# Reshaping a nanobody against 3-isopropylmalate dehydratase

The starting design is a nanobody that sits against a largely helical surface of 3-isopropylmalate dehydratase from a Verrucomicrobiales bacterium. All structures and binding effects here are computed, not measured.

Target: MSRIFEGPVFVVRDNIDTDQIIPAQYLNLVPTIPEEYEKLGSYAMIGLPESLYPARYVAEGEMDSNYPIVVAGRNFGCGSSREHAPISLGSAGCKLVLAESFARIFFRNCVATGELYPCDLTERLCEVLKTGDEVRVDLDPGIVQVKATGAEYAIKPLGEVRPVIDAGGLFNFARESGMIAK

Starting nanobody: QVKLEESGGGSVQTGGSLRLTCAASGRTFGIRVTGWFRQAPGKEREFVSGIFRSGLITGYADSVKGRFTISRDNAKNTVDLQMNSLKPEDTAIYYCAAILLEDLGDELLVFKYWGQGTQVTVSS

A model of the two together, with the target as the first chain:
């Protein structure tokens, strides 16, 4: 599994909820059907208010995003439990979300589905970076480097959940590891 | 707390079918993931199949893919494992297990709640 990710960031602020990530009208799409999985990706973040986020995460007419990295503030993924939220982001090409904090349920769904790495930041990068800024993220040792300035910011370790995401989710991890209940 | 009870085990000839049922009781609203595991004599317990509470995401061990089907019945609070085209190597004790919503964090990687198991025997 690659531990280094590079690309432009898409920047959002606090309290991005699951309706903003994937509106309820799209929850009838079935992620195990390949064409519907792709379609979920095309709707990733479409619920963001246009007045606050005039740039779209997935451009109109596209099936995926140009932004492998999302930068957010506090409480990313709040609201209802939706496996479709990390699935839509992952299908759109999101590799990581760098946030000050995550809603617990969204974090769990990222790990269980294995669609993306939910990385906790020690600093508020959503006020440092702008959409389109280029970064390099190294998950080992957990650093975000801003390419234009060379500035570095720490990422908290994912810990024991890292191998589950690396495997591509809970069931892939269970198949590979022969996981036994404690 | 959650209590899991397996049923539907038994003996069958090669090529036969069985349907296992995992019935959950107690704080069932907290169940996020239900899985089936099996343990053959002298071997480690292994993952067979799993299903998320939504029913939209399922997983299978390679050895059973295409032969076994996991499904969820929300009205009955059950998770079933339909086992077709059974082989002698499927002989094992089959266990139902669950991960609850509140077991995230450092215990997310394990199924915490287990049933007592049900024997499946496949004869040549």
């Amino acid at each position: 599994m690659s531990r280094i990710f590079e690309g432009p960031v898409f920047v959002v602020r606090d309290n991005i909820d699951t309706d903003q990530i994937i509106p309820a009208q799209y929850l009838n799409l079935v992620p195990t059907i390949p064409e519907e999985y792709e379609k979920l990706g095309s709707y990733a973040m479409i619920g963001l208010p246009e007045s606050l986020y005039p740039a779209r995460y997935v451009a109109e007419g596209e099936m995926d995003s140009n932004y492998p990295i999302v930068v957010a503030g506090r409480n990313f993924g709040c609201g209802s439990s939706r496996e479709h939220a990390p699935i839509s982001l992952g299908s759109a090409g999101c590799k990581l979300v760098l946030a000050e904090s995550f809603a617990r349920i969204f974090f769990r769904n990222c790990v269980a589905t294995g669609e993306l790495y939910p990385c906790d930041l020690t600093e508020r990068l959503c006020e440092v970076l702008k959409t389109g800024d280029e970064v390099r993220v190294d998950l080992d040792p957990g650093i975000v480097q801003v390419k234009a300035t060379g500035a570095e910011y720490a990422i908290k370790p994912l810990g024991e959940v890292r191998p589950v995401i690396d495997a591509g989710g809970l069931f892939n991890f269970a198949r590979e590891s022969g996981m036994i209940a404690k | 707390q959650v209590k899991l009870e397996e049923s539907g085990g038994g003996s069958v000839q090669t090529g036969g079918s069985l349907r296992l049922t995992c019935a959950a009781s107690g704080r069932t609203f907290g169940i996020r993931v239900t899985g089936w595991f099996r343990q053959a004599p002298g071997k480690e317990r292994e993952f067979v199949s799993g299903i998320f509470r939504s029913g939209l995401i399922t997983g299978y061990a390679d050895s059973v893919k295409g032969r076994f089907t996991i499904s969820r019945d929300n009205a009955k609070n059950t998770v079933d494992l339909q086992m077709n085209s059974l082989k002698p190597e499927d002989t094992a004790i089959y266990y139902c297990a669950a991960i609850l919503l509140e077991d995230l964090g450092d215990e997310l990687l394990v199924f915490k709640y287990w049933g007592q198991g049900t024997q499946v025997t496949v004869s040549s």

Numbering is sequential along each chain, not by an antibody scheme, and residues belong to the nanobody unless marked as the target's. Val33, Phe47, Phe52, Ile57 and Ile99 gather around target Leu170 and Phe171. Ser54 hydrogen-bonds to target Glu83, and Asp62 forms a salt bridge with target Arg175. Each step is compared with the working design, the best so far.

## 1. Positions 33 and 111

Valine 33, against target Leu170 and Phe171, goes to isoleucine, and phenylalanine 111, against target Met179, to tyrosine. Is this a gain or a loss?

Result: A large predicted loss, with no reliable pose. The added methyl or hydroxyl may fit poorly, but their effects cannot be separated.

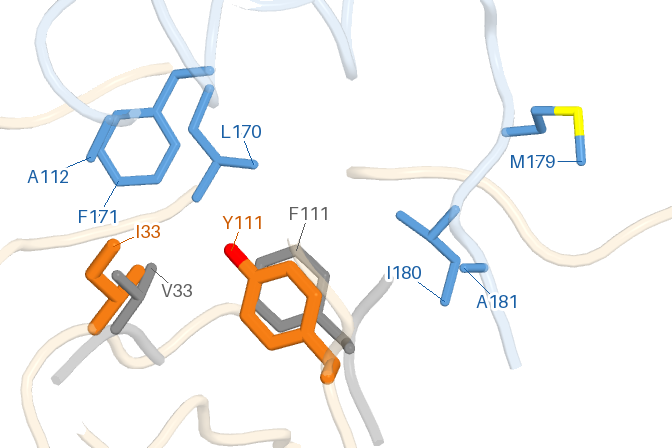
Valine 33 to isoleucine and phenylalanine 111 to tyrosine near target Leu170, Phe171 and Met179, with old side chains gray, new ones orange and target residues blue. Only one of the repeated predictions is pictured each time, with dashes for its possible hydrogen bonds; some don't hold up in repeat predictions, and the text doesn't count them.

## 2. Positions 50 and 101

Glycine 50, grazing target Phe171, goes to phenylalanine, and leucine 101, grazing target Ile105 and Arg108, to alanine. Should binding hold or change?

Result: It is predicted to worsen greatly, and the nanobody cannot be placed with confidence. Position 50 may lack room for a side chain.

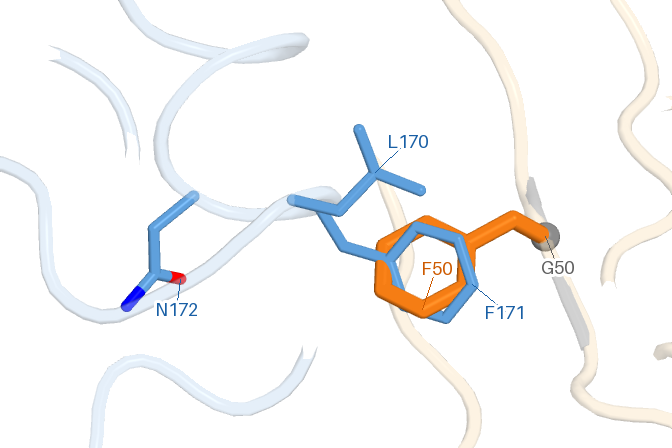
Glycine 50 to phenylalanine, laid onto the earlier pose, near target Leu170, Phe171 and Asn172.

## 3. Positions 59 and 109

Glycine 59, just reaching target Phe171, goes to valine, and leucine 109, against target Val164, to phenylalanine. Would this bind better or worse?

Result: Far worse, by prediction. No dependable pose emerges to show which substitution is responsible.

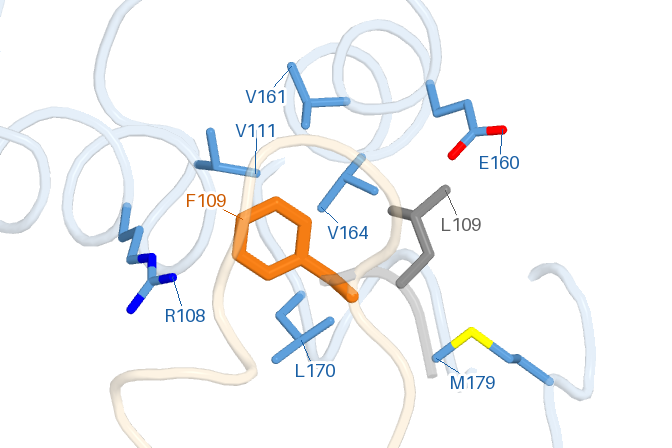
Leucine 109 to phenylalanine near target Val161, Val164 and Leu170.

## 4. Position 99

Isoleucine 99, resting on target Leu170, goes to phenylalanine. Does binding gain or lose?

Result: Computationally, a wash. The ring keeps that contact while the pose shifts. Phe37 and Phe52 gain target Met179 and Thr113, respectively, while Arg45 and Ile57 lose target Ile180 and Phe171. These trades may cancel.

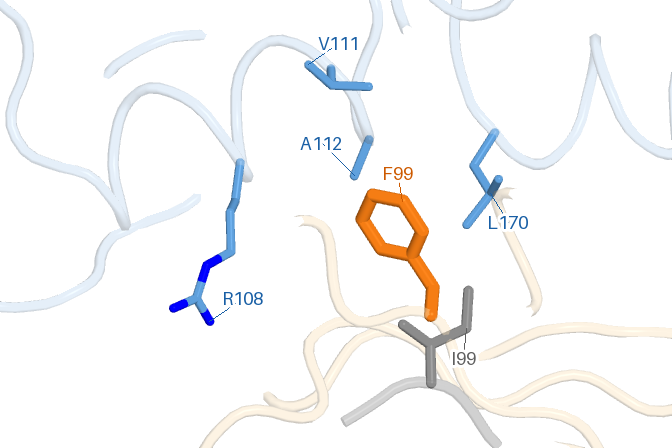
Isoleucine 99 to phenylalanine near target Val111, Ala112 and Leu170.

## 5. Position 51

Isoleucine 51, lightly touching target Phe171, goes to tyrosine. Is binding left intact?

Result: Predicted binding worsens, and the pose becomes uncertain. This position usually faces a nanobody's core, so isoleucine may be supporting the CDR2 loop.

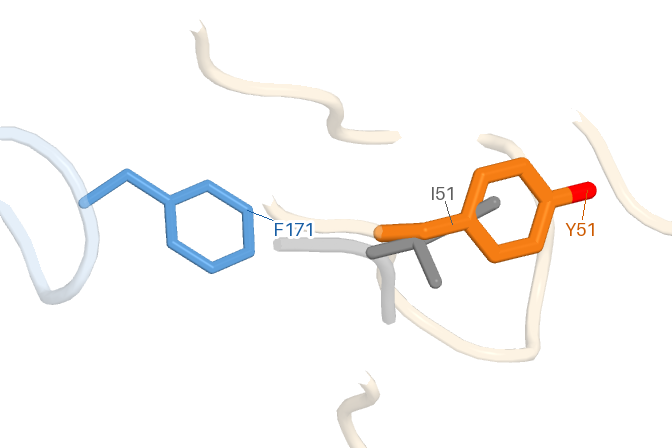
Isoleucine 51 to tyrosine near target Phe171.

## 6. Positions 57 and 102

Isoleucine 57, against target Glu83, Ile87 and Phe171, goes to tryptophan, and glutamate 102, brushing target Arg108, to arginine. Is the variant better or worse?

Result: It is predicted to be far worse, with no trustworthy placement. Tryptophan could crowd its neighbors, or the two arginines could repel.

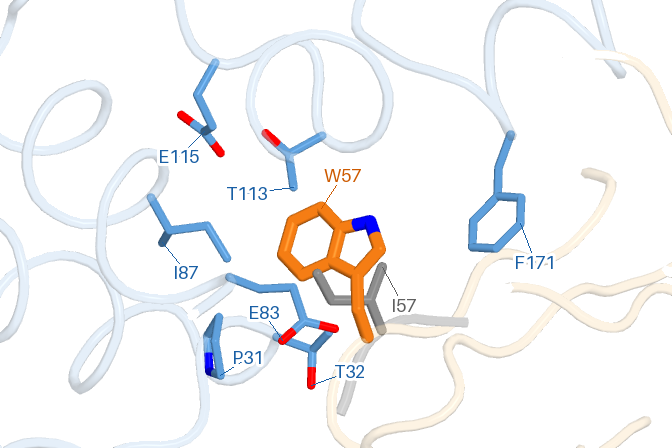
Isoleucine 57 to tryptophan near target Glu83, Ile87 and Phe171.

## 7. Positions 59 and 104

Glycine 59, at the edge of target Phe171, goes to glutamine, and leucine 104, against target Arg108, to phenylalanine. A gain or a loss?

Result: A large computed loss, without a reliable pose. Both variants replacing Gly59 fare badly, hinting at limited space, though each carries another substitution.

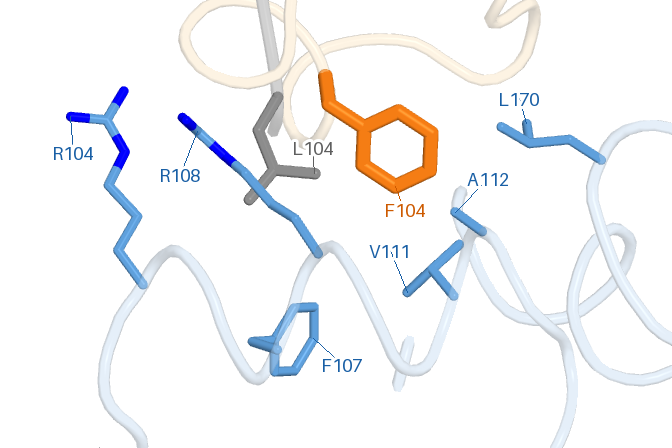
Leucine 104 to phenylalanine near target Phe107, Arg108 and Val111.

## 8. Position 32

Arginine 32, hydrogen-bonded to target Ser81, goes to tyrosine. Should binding hold or change?

Result: It is predicted to improve greatly, and this becomes the working design. Tyr32 makes no consistent target contact. Elsewhere, Phe52 gains target Thr113, Leu109 gains target Phe173, and Glu102 forms a backbone hydrogen bond with target Arg108, while Ile57 and Ile99 lose target Phe171 and Leu170, respectively. Removing a positive charge near the target's arginines may help, but the contacts leave the gain's size unexplained.

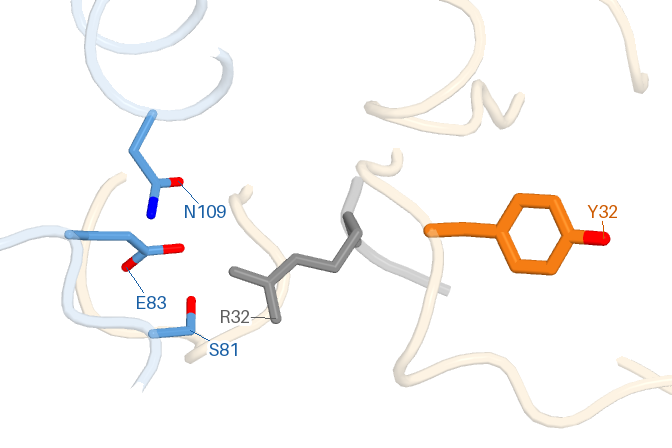
Arginine 32 to tyrosine near target Ser81, Glu83 and Asn109.

## 9. Position 33

Valine 33, against target Leu170 and Phe171, goes to methionine. Would this bind better or worse?

Result: About the same, by prediction, so valine stays. Met33 keeps only target Leu170, and Glu102 loses its backbone hydrogen bond. A flexible nonpolar chain seems acceptable here.

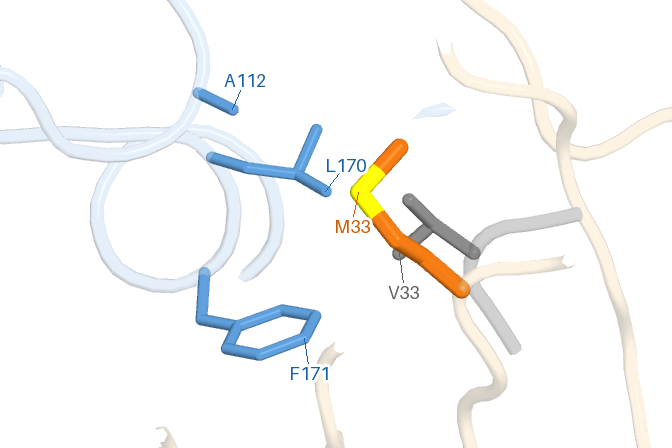
Valine 33 to methionine near target Ala112, Leu170 and Phe171.

## 10. Positions 51 and 109

Isoleucine 51, grazing target Phe171, goes to glycine, and leucine 109, now against target Phe173, to methionine. Does binding gain or lose?

Result: A predicted loss. The pose shifts, Gly51 still grazes its partner, and Met109 meets target Val111 and Leu170. Tyr32 and Leu56 gain contacts, while Ile57, Glu102 and Val110 lose some. Glycine may leave CDR2 poorly supported.

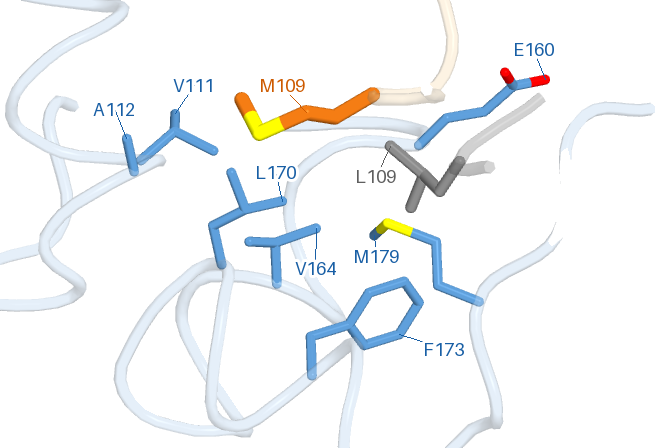
Leucine 109 to methionine near target Val111, Leu170 and Phe173.

## 11. Positions 50 and 101

Glycine 50, brushing target Phe171, goes to serine, and leucine 101, brushing target Arg108, Asn109 and Ala112, to isoleucine. Is binding left intact?

Result: It is predicted to worsen greatly, and no dependable pose remains. Even serine may crowd position 50, though, as in step 2, Leu101 also changes.

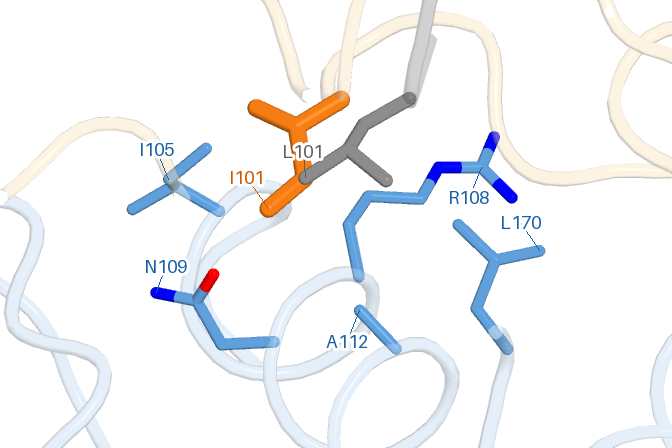
Leucine 101 to isoleucine near target Arg108, Asn109 and Ala112.

## 12. Positions 56 and 109

Leucine 56, now loosely touching target Leu27, Val30, Pro31, Thr32 and His84, goes to valine, and leucine 109, against target Phe173, to glycine. Better or worse?

Result: Worse, by prediction. Val56 settles against target Val30 and Pro31, and Leu104 gains target Val111, but Gly109 only skims target Phe173 and Met179. Losing its nonpolar side chain may outweigh those gains.

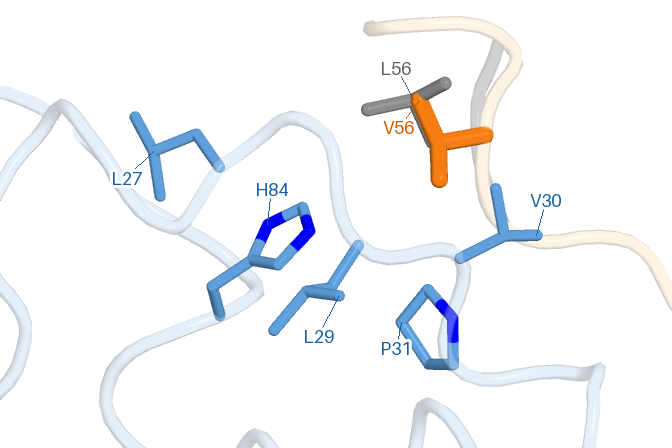
Leucine 56 to valine near target Val30, Pro31 and His84.

## 13. Positions 101 and 104

Leucine 101, grazing target Arg108, Asn109 and Ala112, goes to glutamate, and leucine 104, grazing target Val111, Val161 and Leu170, to methionine. A gain or a loss?

Result: Neither, as computed, so both leucines stay. Glu101 forms a backbone hydrogen bond with target Arg108, and Met104 lies against target Arg108 and Ala112. Tyr32 and Ile99 gain contacts while Phe52, Glu102 and Leu109 lose some, apparently an even exchange.

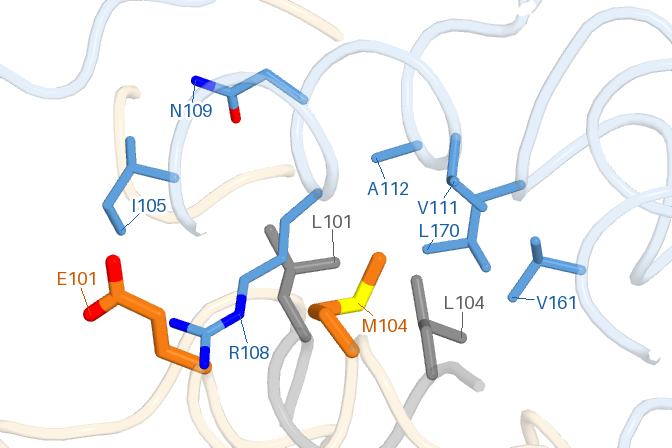
Leucine 101 to glutamate and leucine 104 to methionine near target Arg108, Val111 and Ala112.

## 14. Position 111

Phenylalanine 111, which rests on target Met179 and shares a backbone hydrogen bond with it, goes to leucine. Should binding hold or change?

Result: Predicted binding falls sharply. Leu111 has no lasting target contact and the pose shifts. Phe37 and Ile99 pick up target Met179, but Phe37 and Arg45 lose target Ile180, and Phe47 loses target Phe171. Phenylalanine's particular shape may help seat the nanobody.

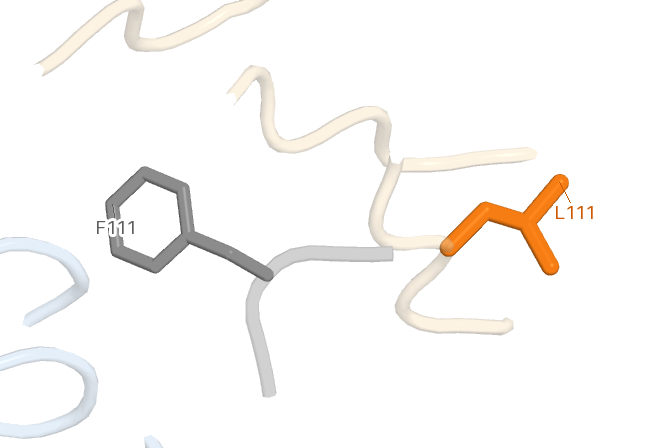
Phenylalanine 111 to leucine, with the old binder laid onto the new pose and no target residue close enough to draw.

## 15. Positions 100 and 110

Leucine 100, lacking a consistent target contact, goes to valine, and valine 110, against target Met179 and Ile180, to leucine. Would this bind better or worse?

Result: Better, by prediction, and both are carried forward. Val100 still has no regular partner, and Leu110 only brushes target Ala181. In the shifted pose, Tyr32 hydrogen-bonds to target Asn109 and meets target Ala112, and Leu56 gains target His84. Leu109 loses target Phe173, and Phe111 its backbone bond. The benefit seems indirect and cannot be assigned to either substitution.

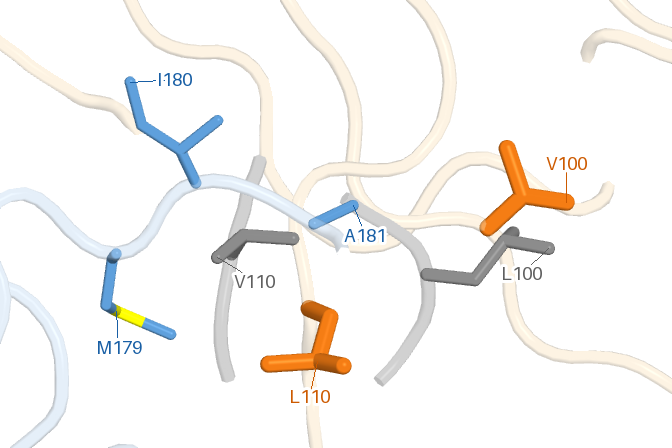
Valine 110 to leucine and leucine 100 to valine, with target Met179, Ile180 and Ala181.

## 16. Positions 33 and 112

Valine 33, against target Leu170 and Phe171, goes to methionine, and lysine 112, grazing target Ala181, to valine. Does binding gain or lose?

Result: A predicted gain, and both join the working design. Met33 keeps both partners, and Val112 meets target Met179. As the pose shifts, Tyr32 gains target Arg108 and Phe37 gains target Ala174 and Gly178, while Leu56, Leu108 and Leu109 lose contacts. Methionine alone is neutral in step 9, which points toward the new nonpolar contact at 112, but the background differs.

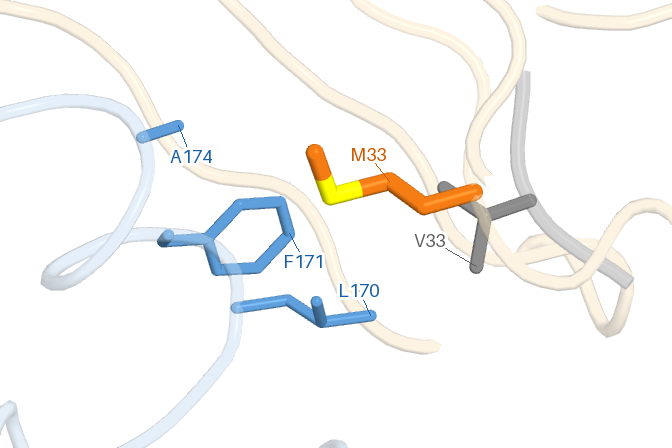
Valine 33 to methionine near target Leu170, Phe171 and Ala174.

## 17. Position 109

Leucine 109, now against target Glu160, goes to tyrosine. Is binding left intact?

Result: Essentially intact, as modelled, and leucine stays. Tyr109 keeps the same partner, suggesting room for a ring but no reward for one.

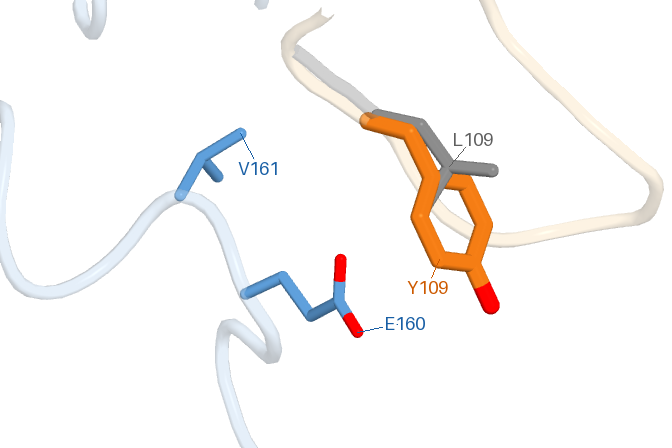
Leucine 109 to tyrosine near target Glu160 and Val161.

## 18. Positions 51 and 108

Isoleucine 51, grazing target Phe171, goes to threonine, and leucine 108, against target Phe107, Arg108, Val111 and Val161, to asparagine. Better or worse?

Result: Far worse, by prediction. Thr51 still grazes its partner, while Asn108 keeps only target Phe107 and Val161. An amide probably suits this largely nonpolar patch poorly, though threonine may also weaken CDR2's support.

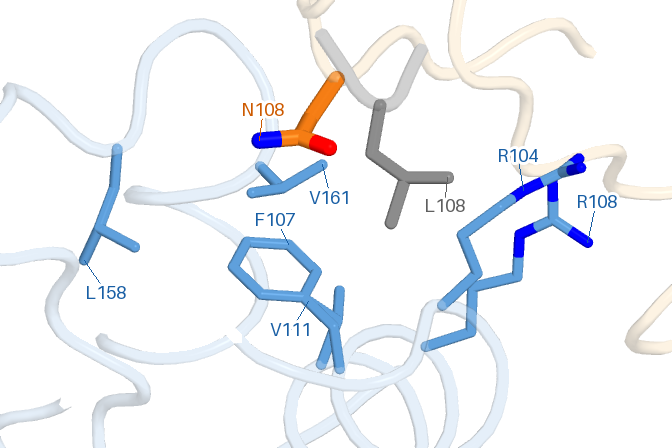
Leucine 108 to asparagine near target Phe107, Arg108, Val111 and Val161.

## What this target wants

The best design comes from step 16 and carries Tyr32, Met33, Val100, Leu110 and Val112. It is predicted to bind far better than the start, with a confidently modelled interface.

Final nanobody: QVKLEESGGGSVQTGGSLRLTCAASGRTFGIYMTGWFRQAPGKEREFVSGIFRSGLITGYADSVKGRFTISRDNAKNTVDLQMNSLKPEDTAIYYCAAIVLEDLGDELLLFVYWGQGTQVTVSS

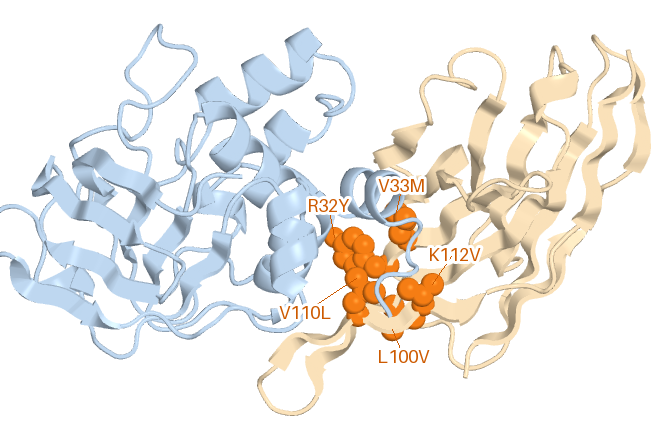
The final complex, with the target pale blue, the binder pale orange and side chains that differ from the start as orange spheres.

The predictions favor broad nonpolar coverage. Met33, Phe47, Phe52, Ile57 and Ile99 cover the target's Leu170 and Phe171 patch. Phe37, Ile99, Leu110, Val112 and Trp114 surround target Met179, and Leu108 lies against target Phe107, Val111 and Val161.

Tyrosine in place of arginine at 32 is the clearest single gain, and it ends up against target Arg108, Asn109 and Ala112. Polar contacts complete the modelled interface: Ser54 with target Glu83, the Tyr60 backbone with target Arg175, Asp103 with target Arg104 and Arg108, and Asp106 with target Lys156.

Larger rings at 99 and 109 bring no predicted benefit. The predictions argue against replacing Ile51 or Phe111, although neither is a main contact in the final pose. More tentatively, since the evidence comes from paired substitutions, they disfavor side chains at Gly50 and Gly59, tryptophan at 57, a polar residue at 108 and glycine at 109.